Interviewer: The target is immunity protein 8 of a Capnocytophaga polymorphic toxin system: MKELLFEEDKEYVAIVEASKCRTYIGFIEALNEAFFIHTGQEPHINDTMWYIFSSDVGHRKIKMLFMRSGALKKLPIYDEIIADLIQWKRYWESENAKNQLEWEFC

The starting binder is a nanobody: QVQLQESGGGLVQAGGSLRLSCVASGRLDDDYPMVWFRQAPGKERKFVAAIGSVLTKYAESVKGRFTISRDNAKNTVHLQMNSLKPEDTAVYYCHSLNFLRGEFYWGKGTQVTVSS

Backbone model:
Amino acid sequence: MKELLFEEDKEYVAIVEASKCRTYIGFIEALNEAFFIHTGQEPHINDTMWYIFSSDVGHRKIKMLFMRSGALKKLPIYDEIIADLIQWKRYWESENAKNQLEWEFC
Amino acid sequence: QVQLQESGGGLVQAGGSLRLSCVASGRLDDDYPMVWFRQAPGKERKFVAAIGSVLTKYAESVKGRFTISRDNAKNTVHLQMNSLKPEDTAVYYCHSLNFLRGEFYWGKGTQVTVSS
């Protein structure tokens, strides 16, 4: 099974397909795909995020690249996604000085 | 405000068992992710096990020996620890996570000491 591989000292670059981010469930599905999270069930953001942040010796530096994001930036959900990313960055970076969460909309 | 309290720690011989409990005082949504971490002296806090809505996961070092379970009616999460080893010695912390509400709580920890 292909799974997310930990490299403690390296940045993990997660490729997030922004065309799926038209609904909040689509956003969670895009995150699951970017982090190789396979549940077979309806996604739940809390499960996705604890997996990302609470895995074994997790990736301390995470960068999310939202690809094909031009249309997303015009949707109301964009503000919700930004608010989430800001909250997640605050949480993640408060847990360990080496932790970093960054993102870019491409 | 939610407070988390761990219990069930103590001194045990290698090969023994302990059952940790984490009780929340205050209201948590059902199926909140609850995560156990542990921290040995001079080391960083490390993931042990988590239980969420649809996912349950164990660190490789405890898989097959530890079991996490939840009793939502009592706002309690348990960690059953079997076949304990000296390297399991640590302070164990429970942690609740709600990324929808931005609410994150840590317990104060319970000491587990496994003698050889």
């Amino acid at each position: 099974m292909k799974e997310l591989l930990f490299e403690e000292d390296k940045e993990y670059v997660a490729i997030v397909e922004a065309s799926k981010c038209r609904t909040y469930i689509g956003f969670i599905e895009a995150l699951n795909e970017a982090f190789f999270i396979h549940t077979g069930q309806e996604p739940h953001i809390n499960d996705t995020m604890w997996y990302i942040f609470s895995s074994d010796v997790g990736h301390r530096k995470i960068k999310m690249l939202f690809m094909r994001s031009g249309a997303l930036k015009k949707l109301p959900i964009y503000d919700e996604i930004i608010a989430d990313l800001i909250q997640w960055k605050r949480y993640w970076e408060s847990e360990n000085a080496k932790n970093q969460l960054e993102w870019e909309f491409c | 405000q939610v407070q988390l309290q761990e219990s069930g720690g103590g001194l045990v011989q290698a090969g023994g068992s302990l059952r940790l409990s984490c009780v929340a005082s205050g209201r948590l949504d059902d199926d909140y992710p609850m995560v156990w971490f542990r921290q040995a002296p001079g080391k960083e806090r490390k993931f042990v096990a988590a239980i969420g809505s649809v996912l349950t996961k164990y660190a490789e070092s405890v898989k097959g020996r530890f079991t996490i379970s939840r009793d939502n009616a009592k706002n309690t999460v348990h960690l059953q620890m079997n076949s304990l080893k000296p390297e399991d010695t640590a302070v164990y912390y429970c942690h609740s996570l709600n990324f929808l509400r931005g609410e994150f709580y840590w317990g104060k920890g319970t000491q587990v000491t496994v003698s050889s």

Where do they meet?

Designer: On a largely helical target surface, where aromatic W50, Y51, F53, W88 and Y91 lie alongside acidic D47, D56 and D84. The binder engages it mainly through CDR2, CDR3 and its framework. Numbering is sequential along each chain. All structures and outcomes here are computed, not measured.

Interviewer: What happens in the first round, with binder edits K57D and F104L?

Designer: They are predicted to destabilize the complex greatly. K57 in CDR2 lay against target W50 and Y51, and F104 in CDR3 against target Y91. No reliable binding arrangement emerges, possibly because both replacements offer those rings less surface.

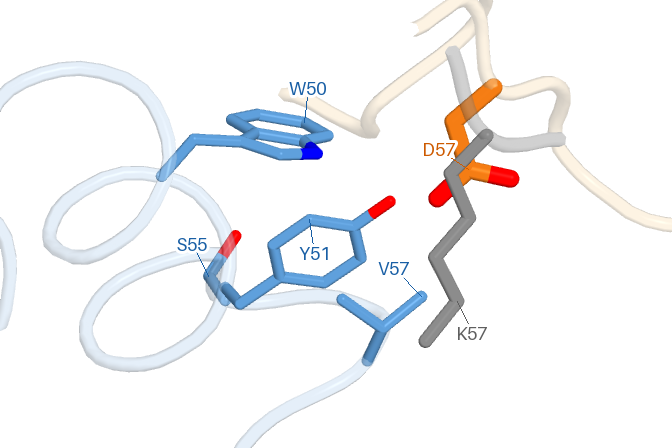
K57D near target W50 and Y51, with the old side chain gray, the new one orange and target residues blue. Here and below, any dashes link polar atoms that lie close in one sampled model; some don't hold up in repeat predictions, and the text doesn't count them.

Interviewer: And A50L with G52Q, in CDR2?

Designer: Affinity is expected to fall. Leucine keeps alanine's contact with target W50, and glutamine hydrogen-bonds to target H44, where glycine contributed little. But the binder shifts, suggesting the added bulk fits poorly.

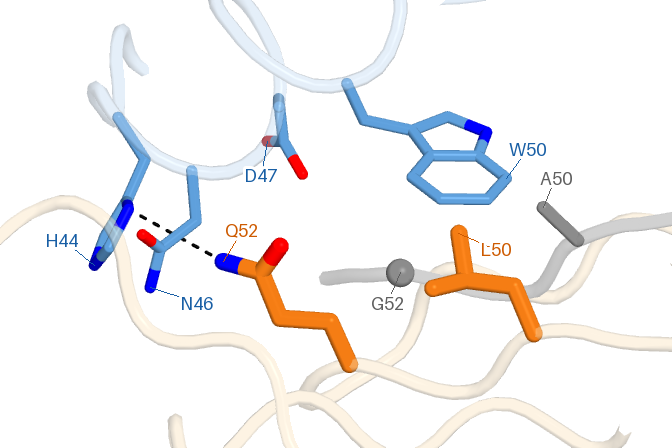
G52Q and A50L beside target H44, D47 and W50.

Interviewer: What about F99M and R101D, in CDR3?

Designer: A large destabilization is predicted. F99 nestled among target M49, F53, W88 and Y91, while R101 only grazed target Q87. The variant cannot be placed confidently; losing the ring is a plausible cause.

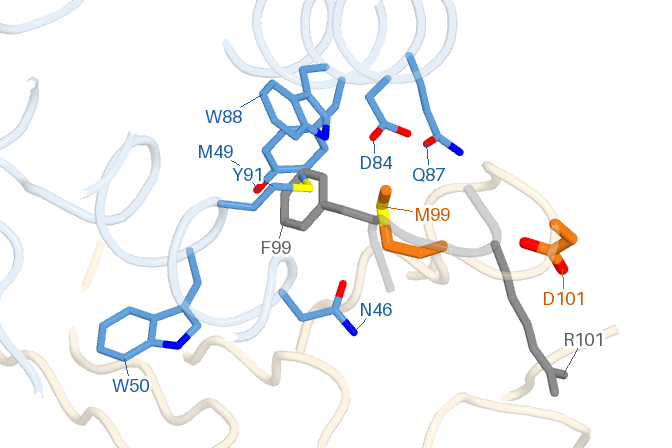
F99M and R101D with target M49, Q87, W88 and Y91.

Interviewer: How does K57D fare alongside L55H?

Designer: That pair is expected to reduce affinity. Histidine hydrogen-bonds to target Y51 but gives up leucine's packing against target T39, D47 and W50. Aspartate hardly reaches the rings lysine covered, so the new bond apparently cannot repay the lost packing.

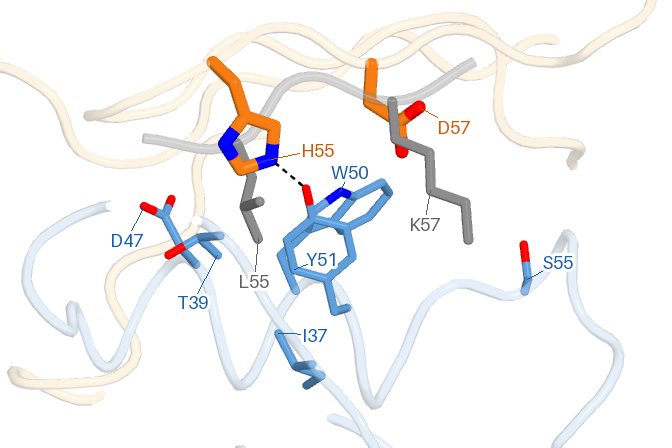
L55H and K57D near target D47, W50 and Y51.

Interviewer: And N98Q with G102N?

Designer: They are predicted to destabilize the complex severely. N98 brushed target N46, and G102's backbone hydrogen-bonded to target Q87. No dependable pose remains, which those light contacts don't explain.

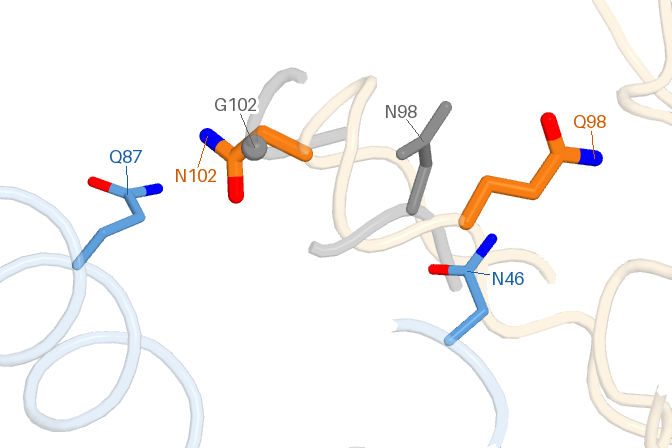
G102N and N98Q beside target N46 and Q87.

Interviewer: What do S53L and G102H do?

Designer: They are expected to enhance affinity, and this becomes the running best. Leucine preserves serine's contact with target H44 and backbone bond to target D47. Histidine trades glycine's backbone bond for packing against target D84 and Q87 and a hydrogen bond to that aspartate. A donor suits an acidic neighbor, though either edit could be responsible.

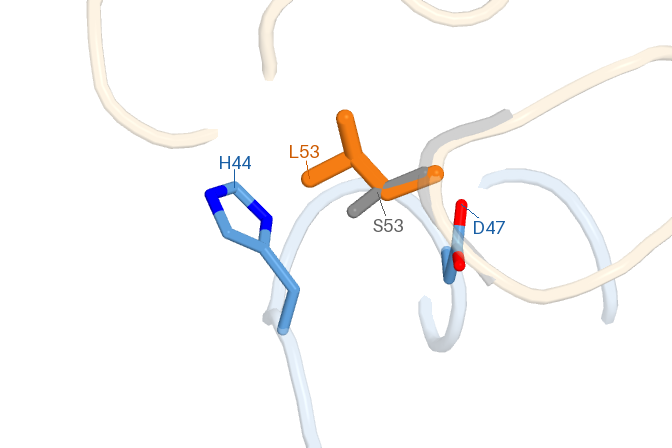
S53L next to target H44 and D47.

Interviewer: From there, F99R and L100V?

Designer: Predicted affinity drops steeply, with no trustworthy pose. Arginine brings charge to phenylalanine's hydrophobic pocket, and valine may be too short to replace leucine against target Y24 and I45.

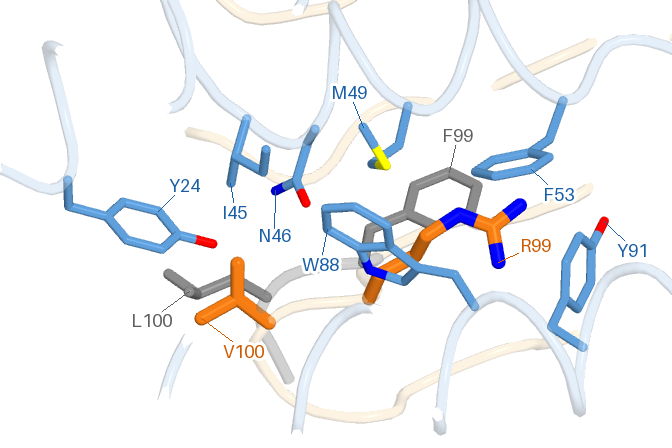
F99R and L100V with target Y24, I45, W88 and Y91.

Interviewer: How about G52D with L55F?

Designer: This round is predicted to destabilize the complex. Aspartate puts a negative charge near target D47, probably repelling it, and binder L53 loses its hold on target H44 and D47. Of leucine's contacts, phenylalanine retains only target Y51.

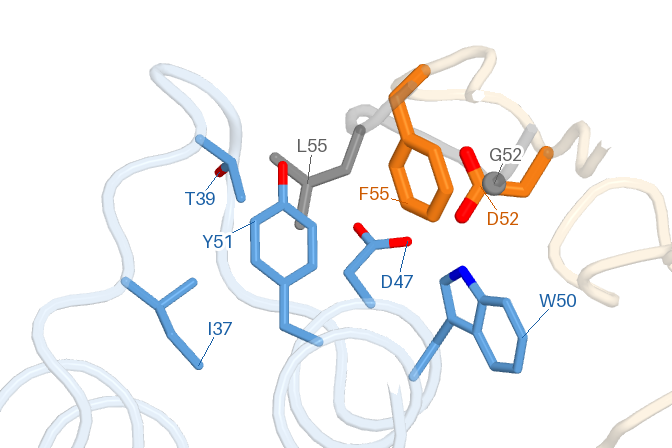
L55F and G52D near target D47, W50 and Y51.

Interviewer: And L53R with F99Q?

Designer: Much lower affinity is expected, and the binder finds no convincing placement. L53 rested on target H44, and polar glutamine seems a poor substitute for phenylalanine among the target's aromatic rings.

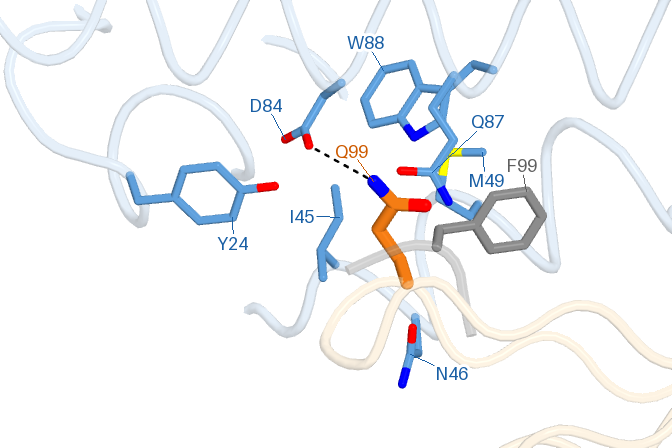
F99Q among target N46, M49 and W88.

Interviewer: What follows from L53S and K57I?

Designer: The complex is predicted to be far less stable. Serine keeps leucine's contacts and adds a hydrogen bond to target D47. Isoleucine still meets target Y51 but loses target W50, as does binder L55. Thinner packing there may contribute, though the contacts hardly explain so large a drop.

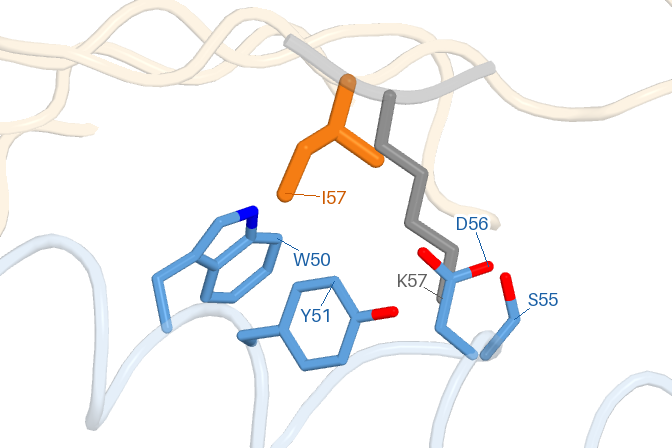
K57I beside target W50, Y51 and D56.

Interviewer: And D30S with F104Y?

Designer: They are predicted to stabilize the complex, and both join the running best. Position 30 in CDR1 has no lasting target contact either way, and tyrosine leans on target Y91 as phenylalanine did. Binder H102 gains target W88 while binder L97 loses target W50, leaving the cause unclear.

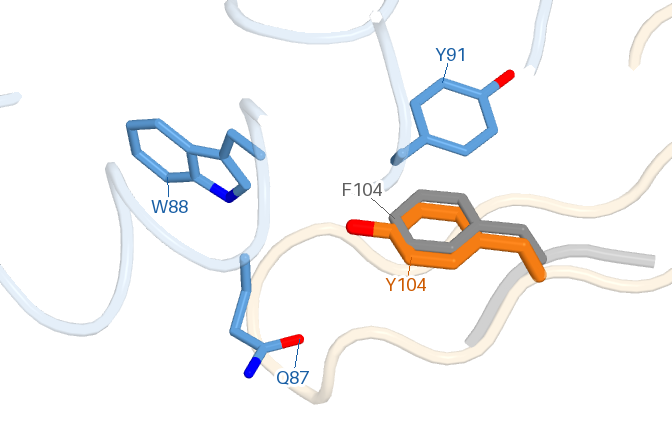
F104Y with target Q87, W88 and Y91.

Interviewer: What about L97S and F99M?

Designer: They are expected to reduce affinity sharply. Serine loses leucine's contact with target Y91. Methionine still reaches target M49, F53 and Y91, but packing against target W50 and W88 disappears, along with the backbone bonds. A flexible chain apparently fills this pocket less well than a ring.

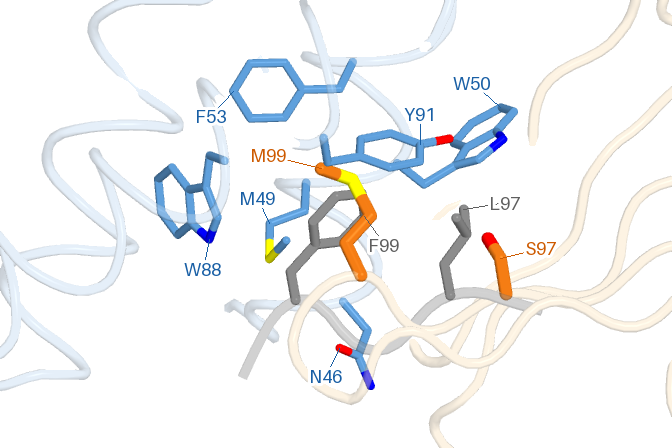
F99M and L97S among target M49, W50, F53, W88 and Y91.

Interviewer: How do V54Y and L55F fare?

Designer: Affinity is expected to rise, so both carry forward. Tyrosine loses valine's contact with target T39 but keeps target Q41 and the backbone bond to target D47. Phenylalanine lacks leucine's backbone bond yet lies against target D47, W50 and Y51, plausibly a good aromatic match. Binder K57 also gains a salt bridge to target D56. L55F fared worse with G52D, so its context seems to matter.

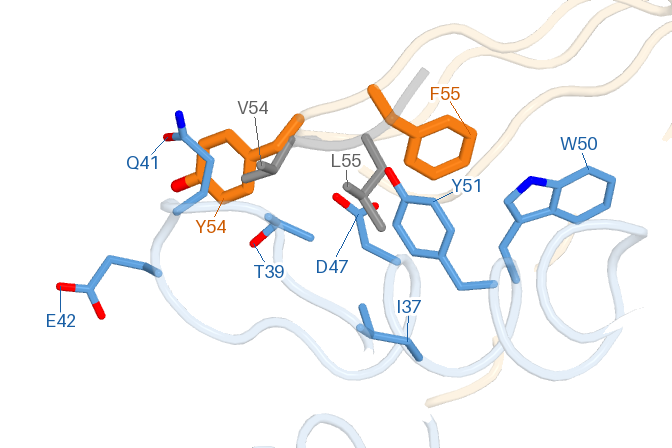
L55F and V54Y near target Q41, D47, W50 and Y51.

Interviewer: Then Y54K with F99L?

Designer: The prediction is a major destabilization, without a credible pose. The edits remove rings from beside target Q41 and from the pocket at target W88, and their effects can't be separated.

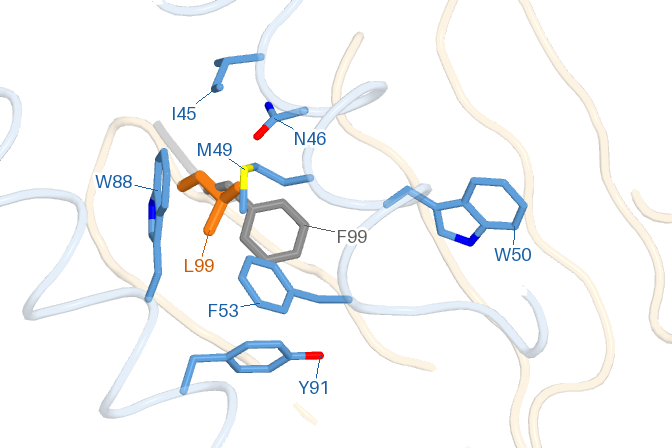
F99L among target M49, F53, W88 and Y91.

Interviewer: And F55R with H102G?

Designer: These are expected to reduce affinity. Arginine merely skims target D47 and Y51 and leaves target W50, while glycine forfeits histidine's contacts with target D84 and W88. Lost packing at both positions probably contributes.

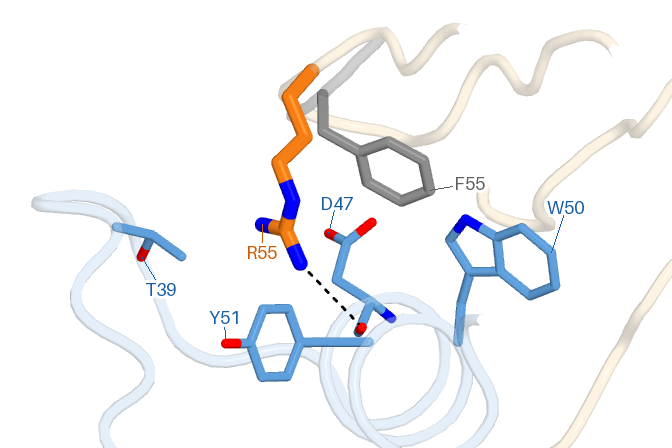
F55R beside target D47, W50 and Y51.

Interviewer: What do G52R and L100I do?

Designer: They are predicted to destabilize the complex. Arginine forms a salt bridge with target D47, which glycine only grazed, but the binder shifts and its L53 loses target H44 and D47. Isoleucine retains target I45 but loses target Y24 and the backbone bond to target N46. Complementary charge may not compensate for disturbed shape.

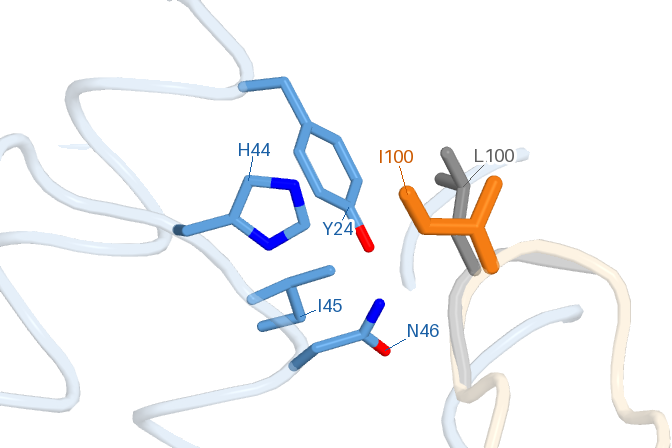
L100I with target Y24, I45 and N46.

Interviewer: How about Y54F with F99L?

Designer: A large loss of affinity is expected. Position 54 keeps its contacts, whereas leucine at 99 no longer reaches target W50 or F53 and loses the backbone bond to target W88. That suggests an underfilled pocket, although binder K57 also loses its salt bridge.

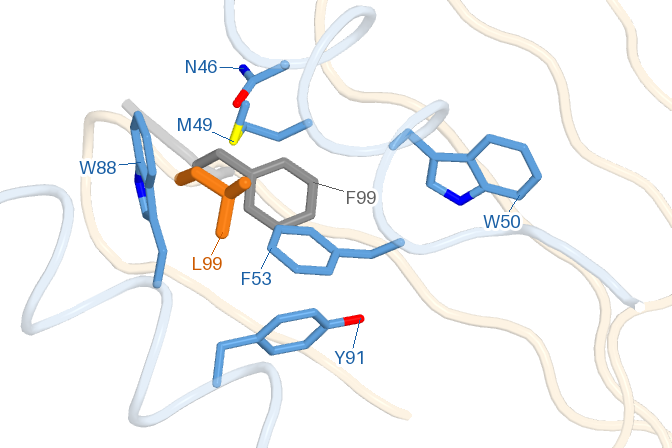
F99L with target W50, F53, W88 and Y91.

Interviewer: And F55K with F99R?

Designer: They are predicted to destabilize the complex heavily, leaving its arrangement uncertain. Both rings touched target W50 and its aromatic neighbors, where burying charges would probably be costly.

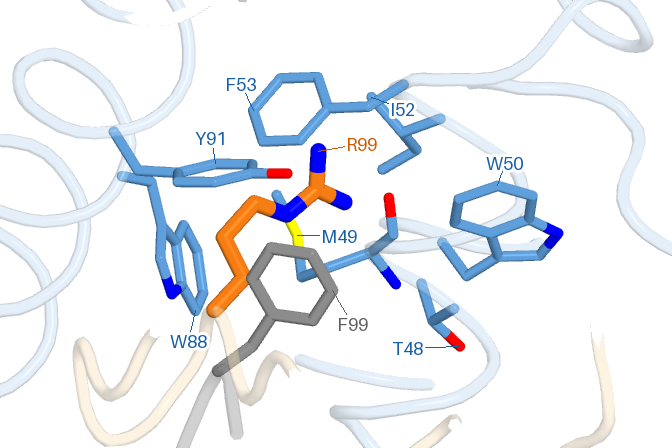
F99R, laid onto the earlier design's pose, near target W50, F53, W88 and Y91.

Interviewer: Which design comes out best overall?

Designer: The one carrying D30S, S53L, V54Y, L55F, G102H and F104Y. Its interface is confidently modeled, and together the edits are expected to enhance affinity greatly over the start. Its sequence is: QVQLQESGGGLVQAGGSLRLSCVASGRLDSDYPMVWFRQAPGKERKFVAAIGLYFTKYAESVKGRFTISRDNAKNTVHLQMNSLKPEDTAVYYCHSLNFLRHEYYWGKGTQVTVSS

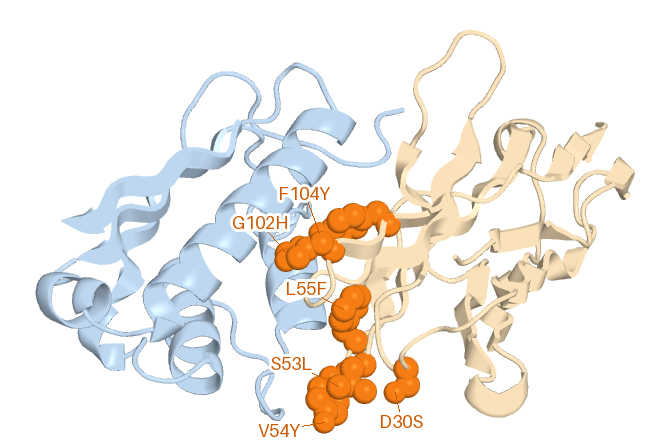
The final complex, with the target pale blue, the binder pale orange and side chains that differ from the start as orange spheres.

Interviewer: So what does this target want from a binder?

Designer: The predictions favor covering its aromatic surface with rings and other hydrophobic side chains, though paired edits make each position's preference an inference. In CDR3, that means F99 in the pocket lined by target M49, W50, F53, W88 and Y91; every variant replacing it fares far worse. Binder L97 and Y104 support it at target Y91, binder L100 covers target Y24 and I45, and binder H102 hydrogen-bonds to target D84.

In CDR2, they favor L53 and Y54 with their backbones bonded to target D47, F55 against target W50 and Y51, and K57 paired with target D56. They disfavor replacing binder G52, even with a complementary charge, putting charged side chains at binder 55 or 99, and gaining a polar bond at the expense of packing.